Target, a DNA-binding helix-turn-helix protein from [Clostridium] leptum: MKNLFGAILQELRKDHKITQKDLADILGVTSKTISNYETGSQFPDLLIIIKLAEYFDVNMDYLGGRTRISSKWETIEKGLEVNNLNLNLDDLLTLDNEDKKLIISFIKRLRKQKSYPQKNKNSI

Starting binder, a 113-residue nanobody numbered sequentially along its chain: QVQLQESGGGLVQPGGSLRLSCAASGTNVRLHNMGWYRQAPGKERELVASITSKGRTLYAESVEGRFTISRDNVKNTLYLQMNSLKPEDTAMYYCRDFNTDSWGQGTQVTVSS

Predicted structure:
């Protein structure tokens, strides 16, 4: 049975370079149980999900597949403040759609200028 | 080459404390995922504490509340503070840098009366 949690868990685990056994050791379960979580044949209880979200530093909605934004809201706000942007999320959310599009286009331009890693743009 | 050197193991009575150190060379551990494993006689090596590049920690239930993993970026060193030690904590303890897939040679911790 497919689920978004299982795929997201596997991605997070691989990105952190730990094995299913490593995660099993920490969570007090078997490697088979971790495999079952990742394939979707078994689902962990809420407390295990909360531990995983805290460890991988992702919000619960990301871990459940409801959003593509993995950062916690507190981390996002702190990051904006520390960078002296003096911006809060309420200011962004109250913008109309045209102003939001402008911000998005600005972000895309900056990412190109600073040579952030990109998917192959020339792939046809 | 990346090298990890553990120290701080020894013999201690139940209820005692030890602080393990893992000094790294050949790499900077500041933004690495790292962990402490242990291997008791006749058992498989197991991960007991982990710290992520962002400083998030996770502990096996058997050690949670007693062990604390930490990192000193100035000294390039990983630590494991072990309090309220029990005979079942007796094992060889290894540090690992997940990003470089490097292991130390281990330090023995023995908890006995």
């Amino acid at each position: 049975m497919k689920n978004l949690f299982g795929a997201i868990l596997q991605e997070l685990r691989k990105d952190h370079k730990i094995t299913q056994k490593d995660l099993a050791d920490i969570l007090g379960v078997t490697s088979k149980t971790i495999s079952n979580y990742e394939t979707g044949s078994q689902f962990p209880d809420l407390l295990i999900i909360i531990k995983l979200a805290e460890y991988f530093d992702v919000n619960m909605d990301y871990l459940g597949g409801r959003t593509r934004i993995s950062s916690k809201w507190e981390t996002i706000e702190k990051g904006l403040e520390v960078n002296n942007l003096n911006l809060n999320l309420d200011d962004l959310l109250t913008l109309d759609n045209e102003d939001k599009k402008l911000i998005i286009s600005f972000i895309k331009r900056l990412r190109k200028q600073k040579s952030y890693p990109q998917k192959n743009k020339n792939s046809i | 080459q990346v090298q990890l050197q553990e120290s701080g193991g020894g013999l201690v009575q139940p209820g005692g404390s030890l602080r393990l150190s893992c000094a790294a060379s050949g790499t900077n551990v500041r933004l690495h995922n790292m962990g402490w494993y242990r291997q008791a006689p006749g058992k498989e090596r197991e991960l007991v504490a982990s710290i992520t590049s962002k400083g998030r920690t996770l502990y096996a239930e058997s050690v949670e509340g007693r062990f604390t993993i930490s990192r000193d970026n100035v000294k390039n060193t990983l630590y494991l503070q072990m309090n309220s030690l029990k005979p079942e904590d007796t094992a060889m303890y290894y540090c690992r840098d997940f990003n470089t897939d490097s292991w130390g040679q281990g330090t023995q911790v023995t908890v006995s009366s």

The site on the target comprised the helical residues His16, Lys21, Asp22, Leu23, Asp25, Ile26, Lys51, Glu54 and Tyr55, and the loop residues Lys17, Ile18, Asp57 and Lys72. The nanobody approached it with its framework and all three CDR loops. All structures and effects on binding described here were computed, and none was measured in the laboratory. Each mutant was made from and compared with the reference, the best design up to that point, initially the starting binder.

## Mutant 1: S50G

S50G produced a large predicted loss. Ser50 in CDR2 had rested against target Tyr55 and hydrogen-bonded to it, whereas the mutant could not be placed reliably on the target. Glycine removes the side chain and loosens the backbone, either of which may have weakened support for the tyrosine.

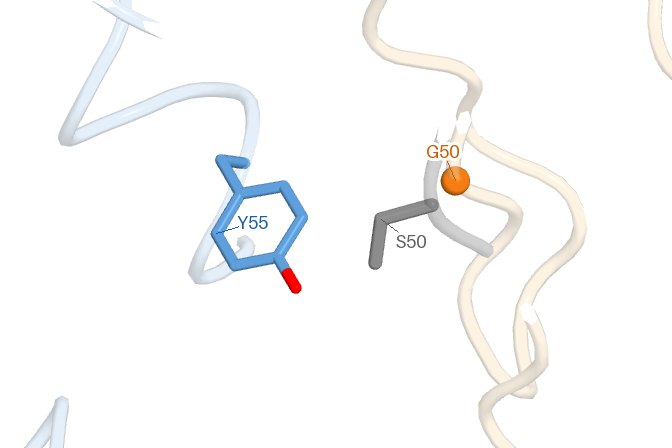
S50G beside target Tyr55, with the old side chain in gray, the new in orange and target residues in blue. Each close-up shows one of several predicted models, with close polar atoms joined by dashes; a bond that most other predictions lack is treated as absent in the text.

## Mutant 2: T52E + K54Y + R56N

The calculation strongly disfavored T52E + K54Y + R56N. In CDR2, Thr52 had contacted target His16 and Tyr55, while Lys54 and Arg56 had formed salt bridges with target Asp57 and Glu54, respectively. No dependable complex emerged. Removing positive charge and adding a carboxylate near this acidic patch was plausibly unfavorable, although the mutations were not separated.

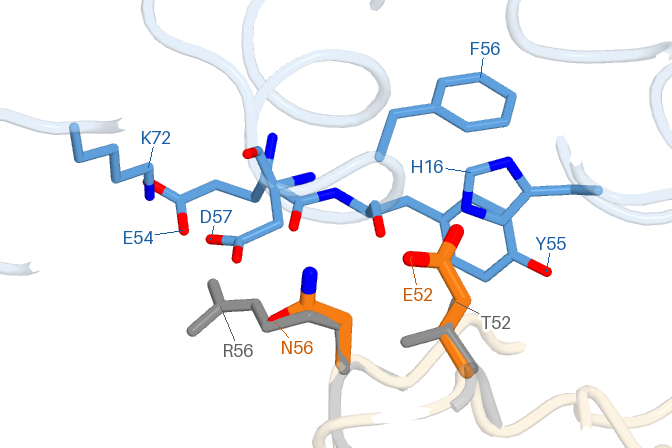
R56N and T52E overlaid on the reference pose, near target His16, Glu54, Tyr55 and Asp57.

## Mutant 3: N33Q + T52Y + Y59M

N33Q + T52Y + Y59M was predicted to diminish binding sharply. Asn33 in CDR1 had hydrogen-bonded to the backbone of target His16, which binder Thr52 also touched; Tyr59 in CDR2 had only grazed target Ile26. The mutant's placement was uncertain. Larger side chains at 33 and 52 may have crowded the histidine.

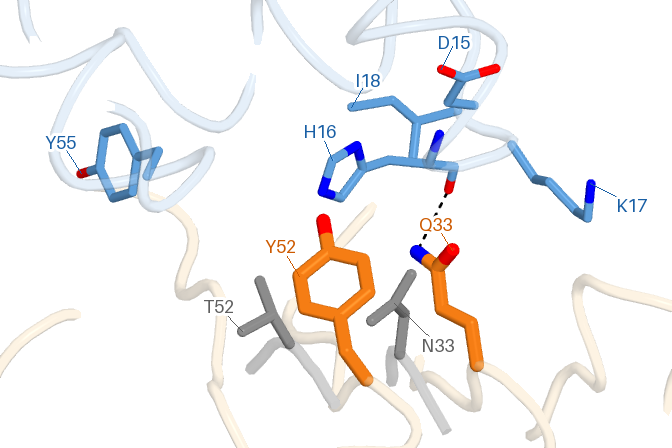
T52Y and N33Q near target His16, Ile18 and Tyr55.

## Mutant 4: N33E + R56S + N99F

A large predicted loss also followed N33E + R56S + N99F, which gave no reliable binding geometry. The mutations replaced the Asn33 that bonded to target His16, the Arg56 that paired with target Glu54, and CDR3 Asn99, which lay marginally against target Lys17. Their individual shares could not be assigned.

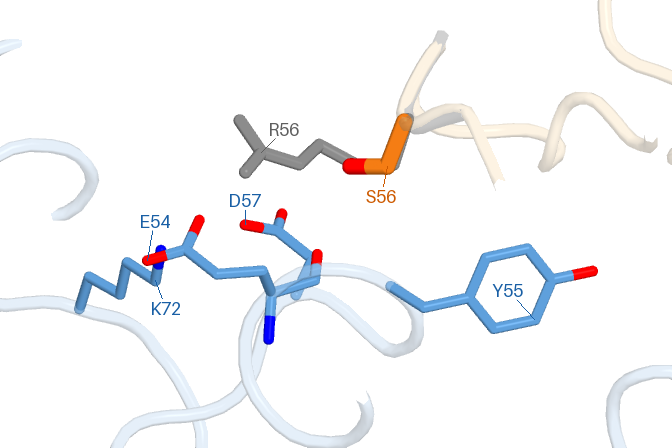
R56S overlaid on the reference pose, near target Glu54, Tyr55, Asp57 and Lys72.

## Mutant 5: R96Q

R96Q was heavily disfavored by the calculation. Arg96 in CDR3 had formed a salt bridge with target Asp22, and without it the nanobody found no convincing orientation. Glutamine is polar but shorter and neutral, suggesting that this aspartate needed a positive partner with sufficient reach.

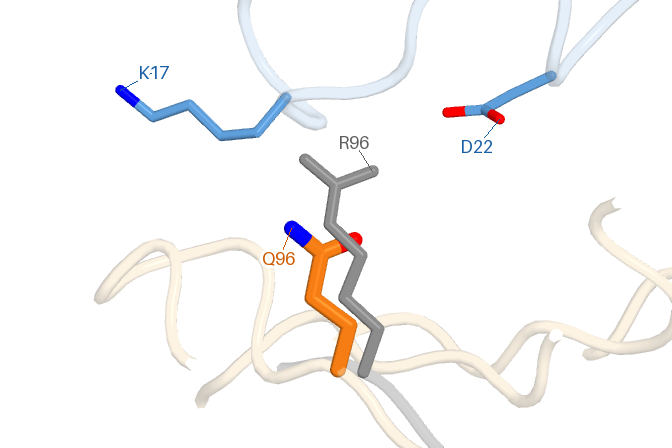
R96Q near target Lys17 and Asp22.

## Mutant 6: L58I

L58I yielded a predicted gain and became the reference. Like leucine, this CDR2 isoleucine nestled against target Ile26 and Tyr55, but it also reached target Lys51. That lysine gained a hydrogen bond to the backbone of binder Tyr59 and a salt bridge with framework Glu64, while framework Ala60 met target Ile26. Binder Lys54 lost its close packing with target Asp57 but kept the salt bridge. The altered branching apparently let this stretch settle more fully against the target.

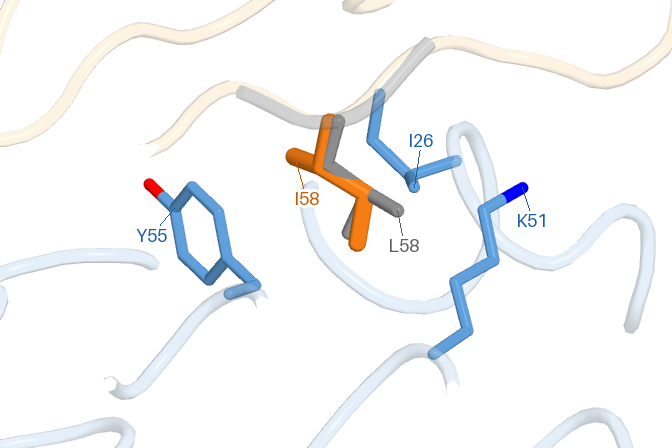
L58I among target Ile26, Lys51 and Tyr55.

## Mutant 7: K54F + T57G + F98L

For K54F + T57G + F98L, the predicted loss was large and the complex was poorly defined. Binder Lys54 had paired with target Asp57, binder Thr57 had brushed target Tyr55, and Phe98 in CDR3 had lain against target Lys17 and Ile18. Lost charge, a looser CDR2 and a smaller hydrophobic side chain could each have contributed.

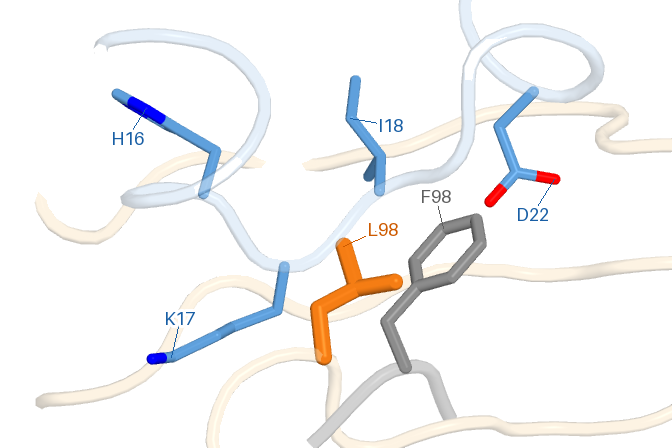
F98L near target His16, Lys17, Ile18 and Asp22.

## Mutant 8: R56Y

R56Y was predicted to diminish binding severely. In this reference, Arg56 lay against target Tyr55 and Asp57 and formed its salt bridge with Asp57, despite the nearby positive charge of target Lys72. The mutant had no trustworthy placement. Tyrosine could not supply the charge, and its rigid ring may have fitted poorly.

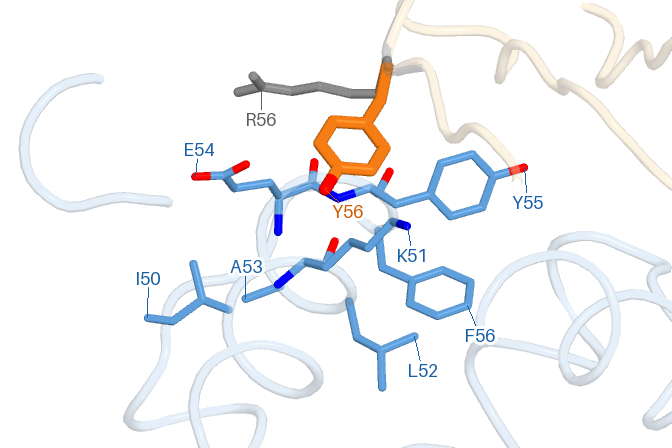
R56Y overlaid on the reference pose, near target Lys51, Glu54 and Tyr55.

## Mutant 9: R56G

R56G gave a predicted loss, though a smaller one than tyrosine. Glycine kept only glancing contact with target Glu54 and Tyr55, giving up the arginine's packing and its salt bridge to target Asp57. Together, the two substitutions suggested that losing arginine was costly and that a bulky replacement added to the cost.

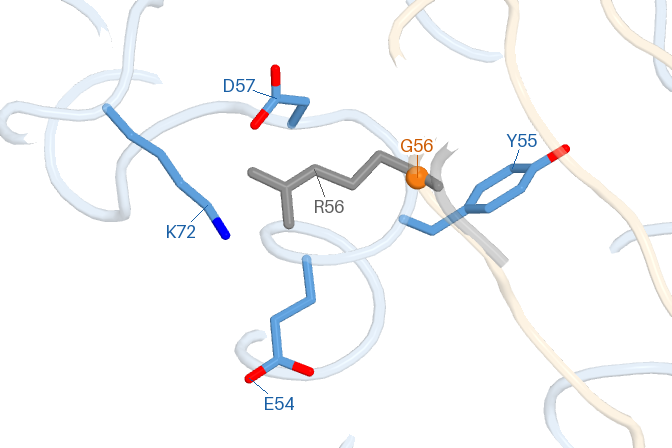
R56G near target Glu54, Tyr55, Asp57 and Lys72.

## Mutant 10: S50A

The calculation favored S50A, which joined L58I in the reference. Alanine stayed against target Tyr55 without the serine's hydrogen bond. Elsewhere, binder Asn33 and Thr52 lost their respective hydrogen bond and packing with target His16, and binder Phe98 lost contact with target Lys17. The contacts alone therefore did not explain the gain. Given the glycine result, a small side chain beside the aromatic ring seemed to matter more than a hydroxyl.

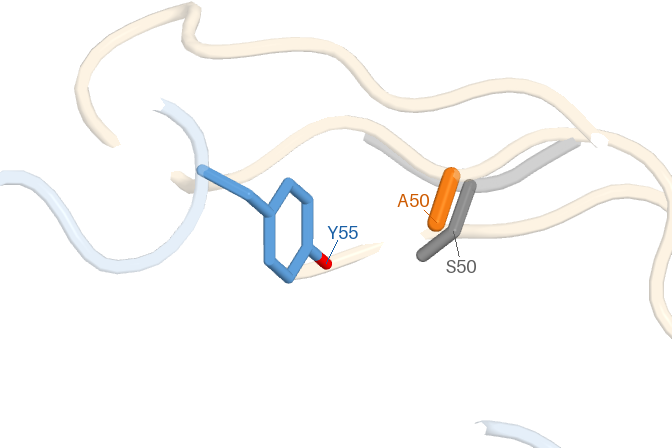
S50A beside target Tyr55.

## Mutant 11: F98G

F98G led to a large predicted loss. Binder Phe98 had covered target Ile18, and the glycine mutant adopted no well-defined position. Deleting the ring probably left this hydrophobic loop residue without a partner, and may also have made CDR3 more mobile.

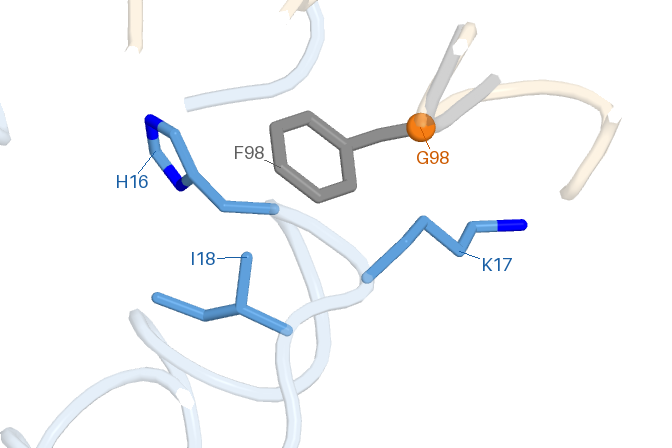
F98G overlaid on the reference pose, near target His16, Lys17 and Ile18.

## Mutant 12: N33D

N33D was strongly disfavored by the calculation. Binder Asn33 by now made only faint contact with target His16, yet the similarly sized aspartate left the complex unresolved. So small a contact did not account for the result; the added negative charge may have been poorly accommodated in this particular background.

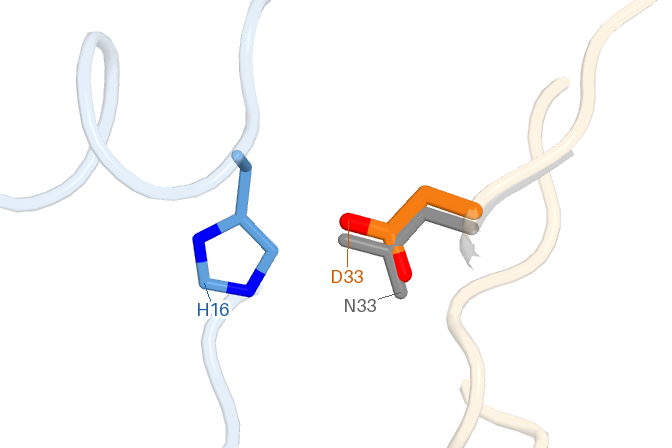
N33D beside target His16.

## Mutant 13: N33D + I58M + N99F

N33D + I58M + N99F was predicted to boost binding, and all three mutations entered the reference. Asp33 hydrogen-bonded to target His16, which asparagine had scarcely reached. Met58 retained the contacts with target Ile26 and Tyr55 but not Lys51. Phe99 skimmed target Lys17, where Asn99 had lacked any stable contact. Because N33D alone had been strongly disfavored, its effect appeared to depend on the accompanying changes, and no single mutation could be credited.

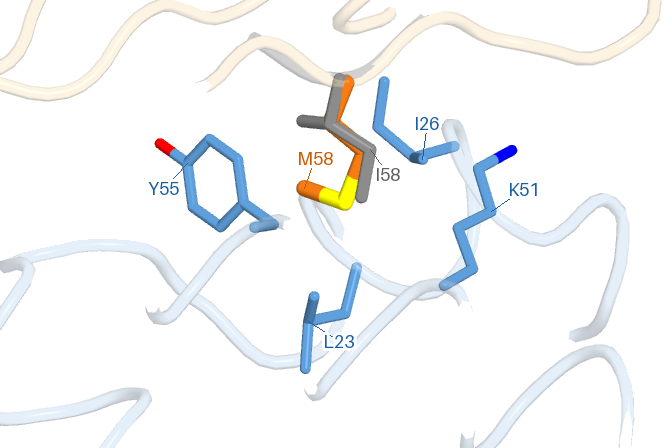
I58M among target Leu23, Ile26, Lys51 and Tyr55.

## Mutant 14: F98L

F98L on its own resulted in a predicted loss. Leucine still contacted target Ile18, as phenylalanine had, so the partner was unchanged. The broader aromatic ring presumably covered it better, consistent with the larger loss seen earlier with glycine.

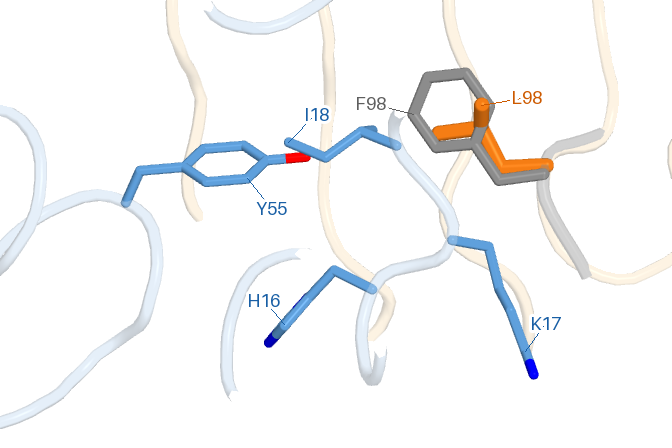
F98L near target His16, Lys17, Ile18 and Tyr55.

## Mutant 15: A50W

Predicted binding fell steeply with A50W. Binder Ala50 had fitted against target Tyr55, whereas the tryptophan mutant could not be positioned with confidence. A space suited to alanine or serine was probably too tight for an indole ring.

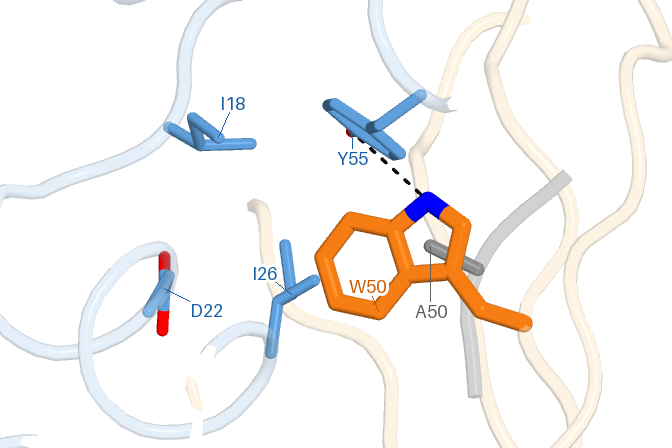
A50W near target Ile18, Asp22, Ile26 and Tyr55.

## Mutant 16: D33Y

The calculation markedly disfavored D33Y, returning no credible arrangement of the complex. The mutation removed the carboxylate that had hydrogen-bonded to target His16. Tyrosine can also form hydrogen bonds, but its hydroxyl sits much farther from the backbone and its ring may have crowded the site.

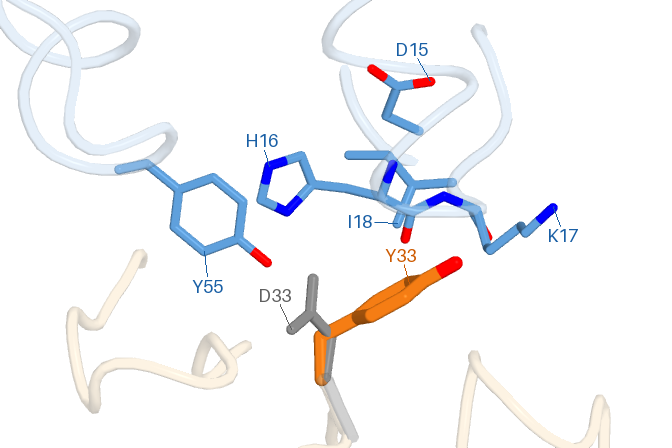
D33Y overlaid on the reference pose, near target Asp15, His16, Lys17 and Ile18.

## Mutant 17: R30K + D33N + M58L

R30K + D33N + M58L caused a large predicted loss and an uncertain orientation. Arg30 in CDR1 had made no lasting target contact, while binder Asp33 had bonded to target His16 and Met58 had touched target Ile26 and Tyr55. Positions 33 and 58 merely returned to their starting residues, again suggesting dependence on context, although an indirect effect of R30K could not be excluded.

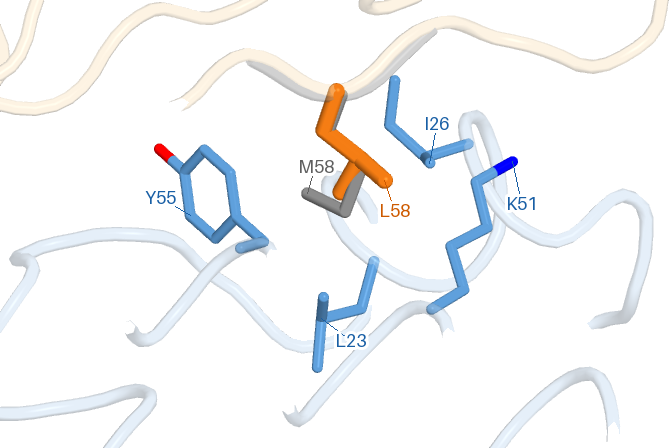
M58L overlaid on the reference pose, near target Leu23, Ile26, Lys51 and Tyr55.

## Mutant 18: Y59D

Y59D left predicted binding essentially unchanged and was not retained. Binder position 59 kept its hydrogen bond to target Lys51, understandably, since that bond came from the backbone. Binder Glu61 gained a backbone-to-backbone hydrogen bond with target Ile26 and contacts with target Leu27 and Gly28, while binder Glu64 lost its salt bridge to target Lys51. These changes may have offset each other.

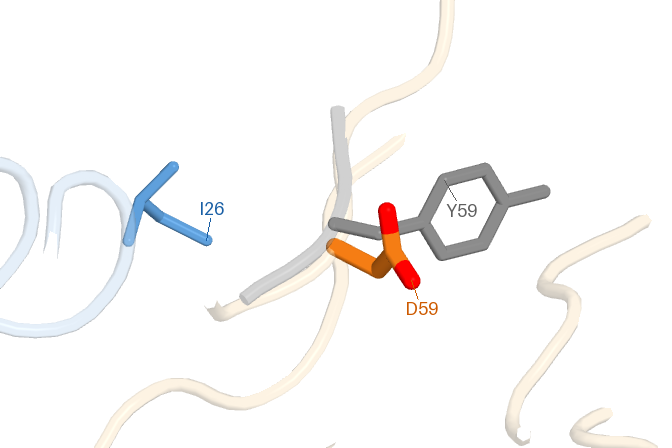
Y59D near target Ile26.

## Mutant 19: A50I + K54R + R56L

A50I + K54R + R56L was predicted to diminish binding greatly, and no reliable complex was obtained. Binder Ala50 had abutted target Tyr55, and binder Lys54 and Arg56 had both paired with target Asp57. K54R conserved charge, so added bulk at 50 and lost charge at 56 were the likelier causes, though neither was isolated here.

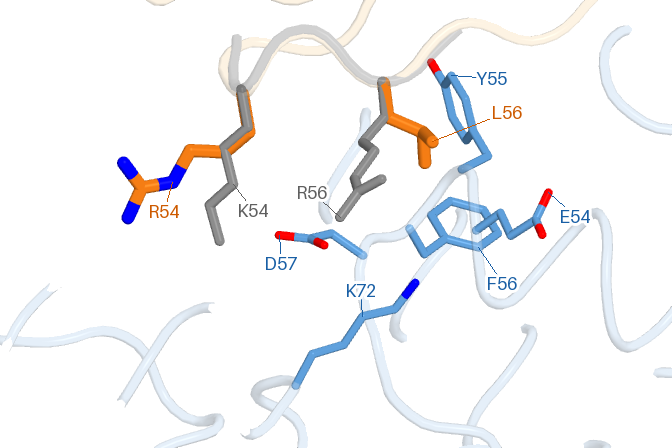
R56L and K54R overlaid on the reference pose, near target Glu54, Tyr55, Asp57 and Lys72.

## The best design and the target's preferences

The best design was mutant 13, which differed from the starting binder by N33D + S50A + L58M + N99F. Its predicted gain over the start was large, and its interface was modelled with moderate confidence.

Final sequence: QVQLQESGGGLVQPGGSLRLSCAASGTNVRLHDMGWYRQAPGKERELVAAITSKGRTMYAESVEGRFTISRDNVKNTLYLQMNSLKPEDTAMYYCRDFFTDSWGQGTQVTVSS

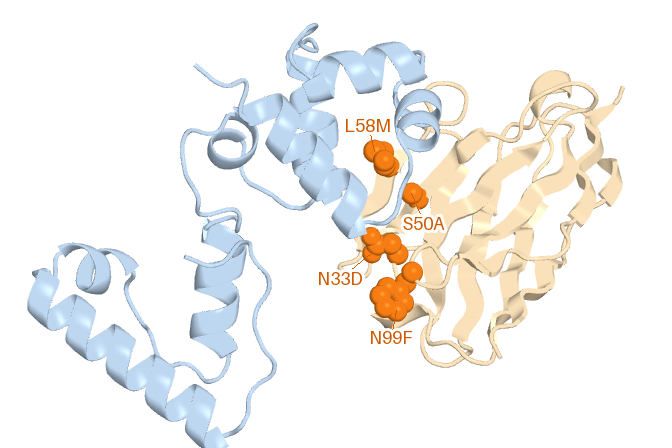
The final complex, with the target in pale blue, the binder in pale orange and side chains that differ from the start as orange spheres.

The predictions favored a binder that surrounded target Tyr55 and Ile26 with well-fitted nonpolar side chains: a small one at 50, preferably alanine, and isoleucine or methionine at 58. Target Ile18 was best served by phenylalanine at 98. Positive residues faced the target's aspartates, with Arg96 at Asp22 and both Arg56 and Lys54 at Asp57, although Lys54 was never tested alone. Asp33 suited target His16 only in the company of Met58 and Phe99.

The framework supplied further contacts that were never mutated: binder Tyr37 and Leu47 at target Asp22, Glu44 and Arg45 at target Lys21, Leu47 and Ala60 at target Ile26, and Glu64 at target Lys51. Position 59 bonded through its backbone and tolerated aspartate. The predictions argued against glycine or a bulky residue at 50, a large ring at 33, a smaller side chain at 98, and removal of the positive charge at 56 or 96.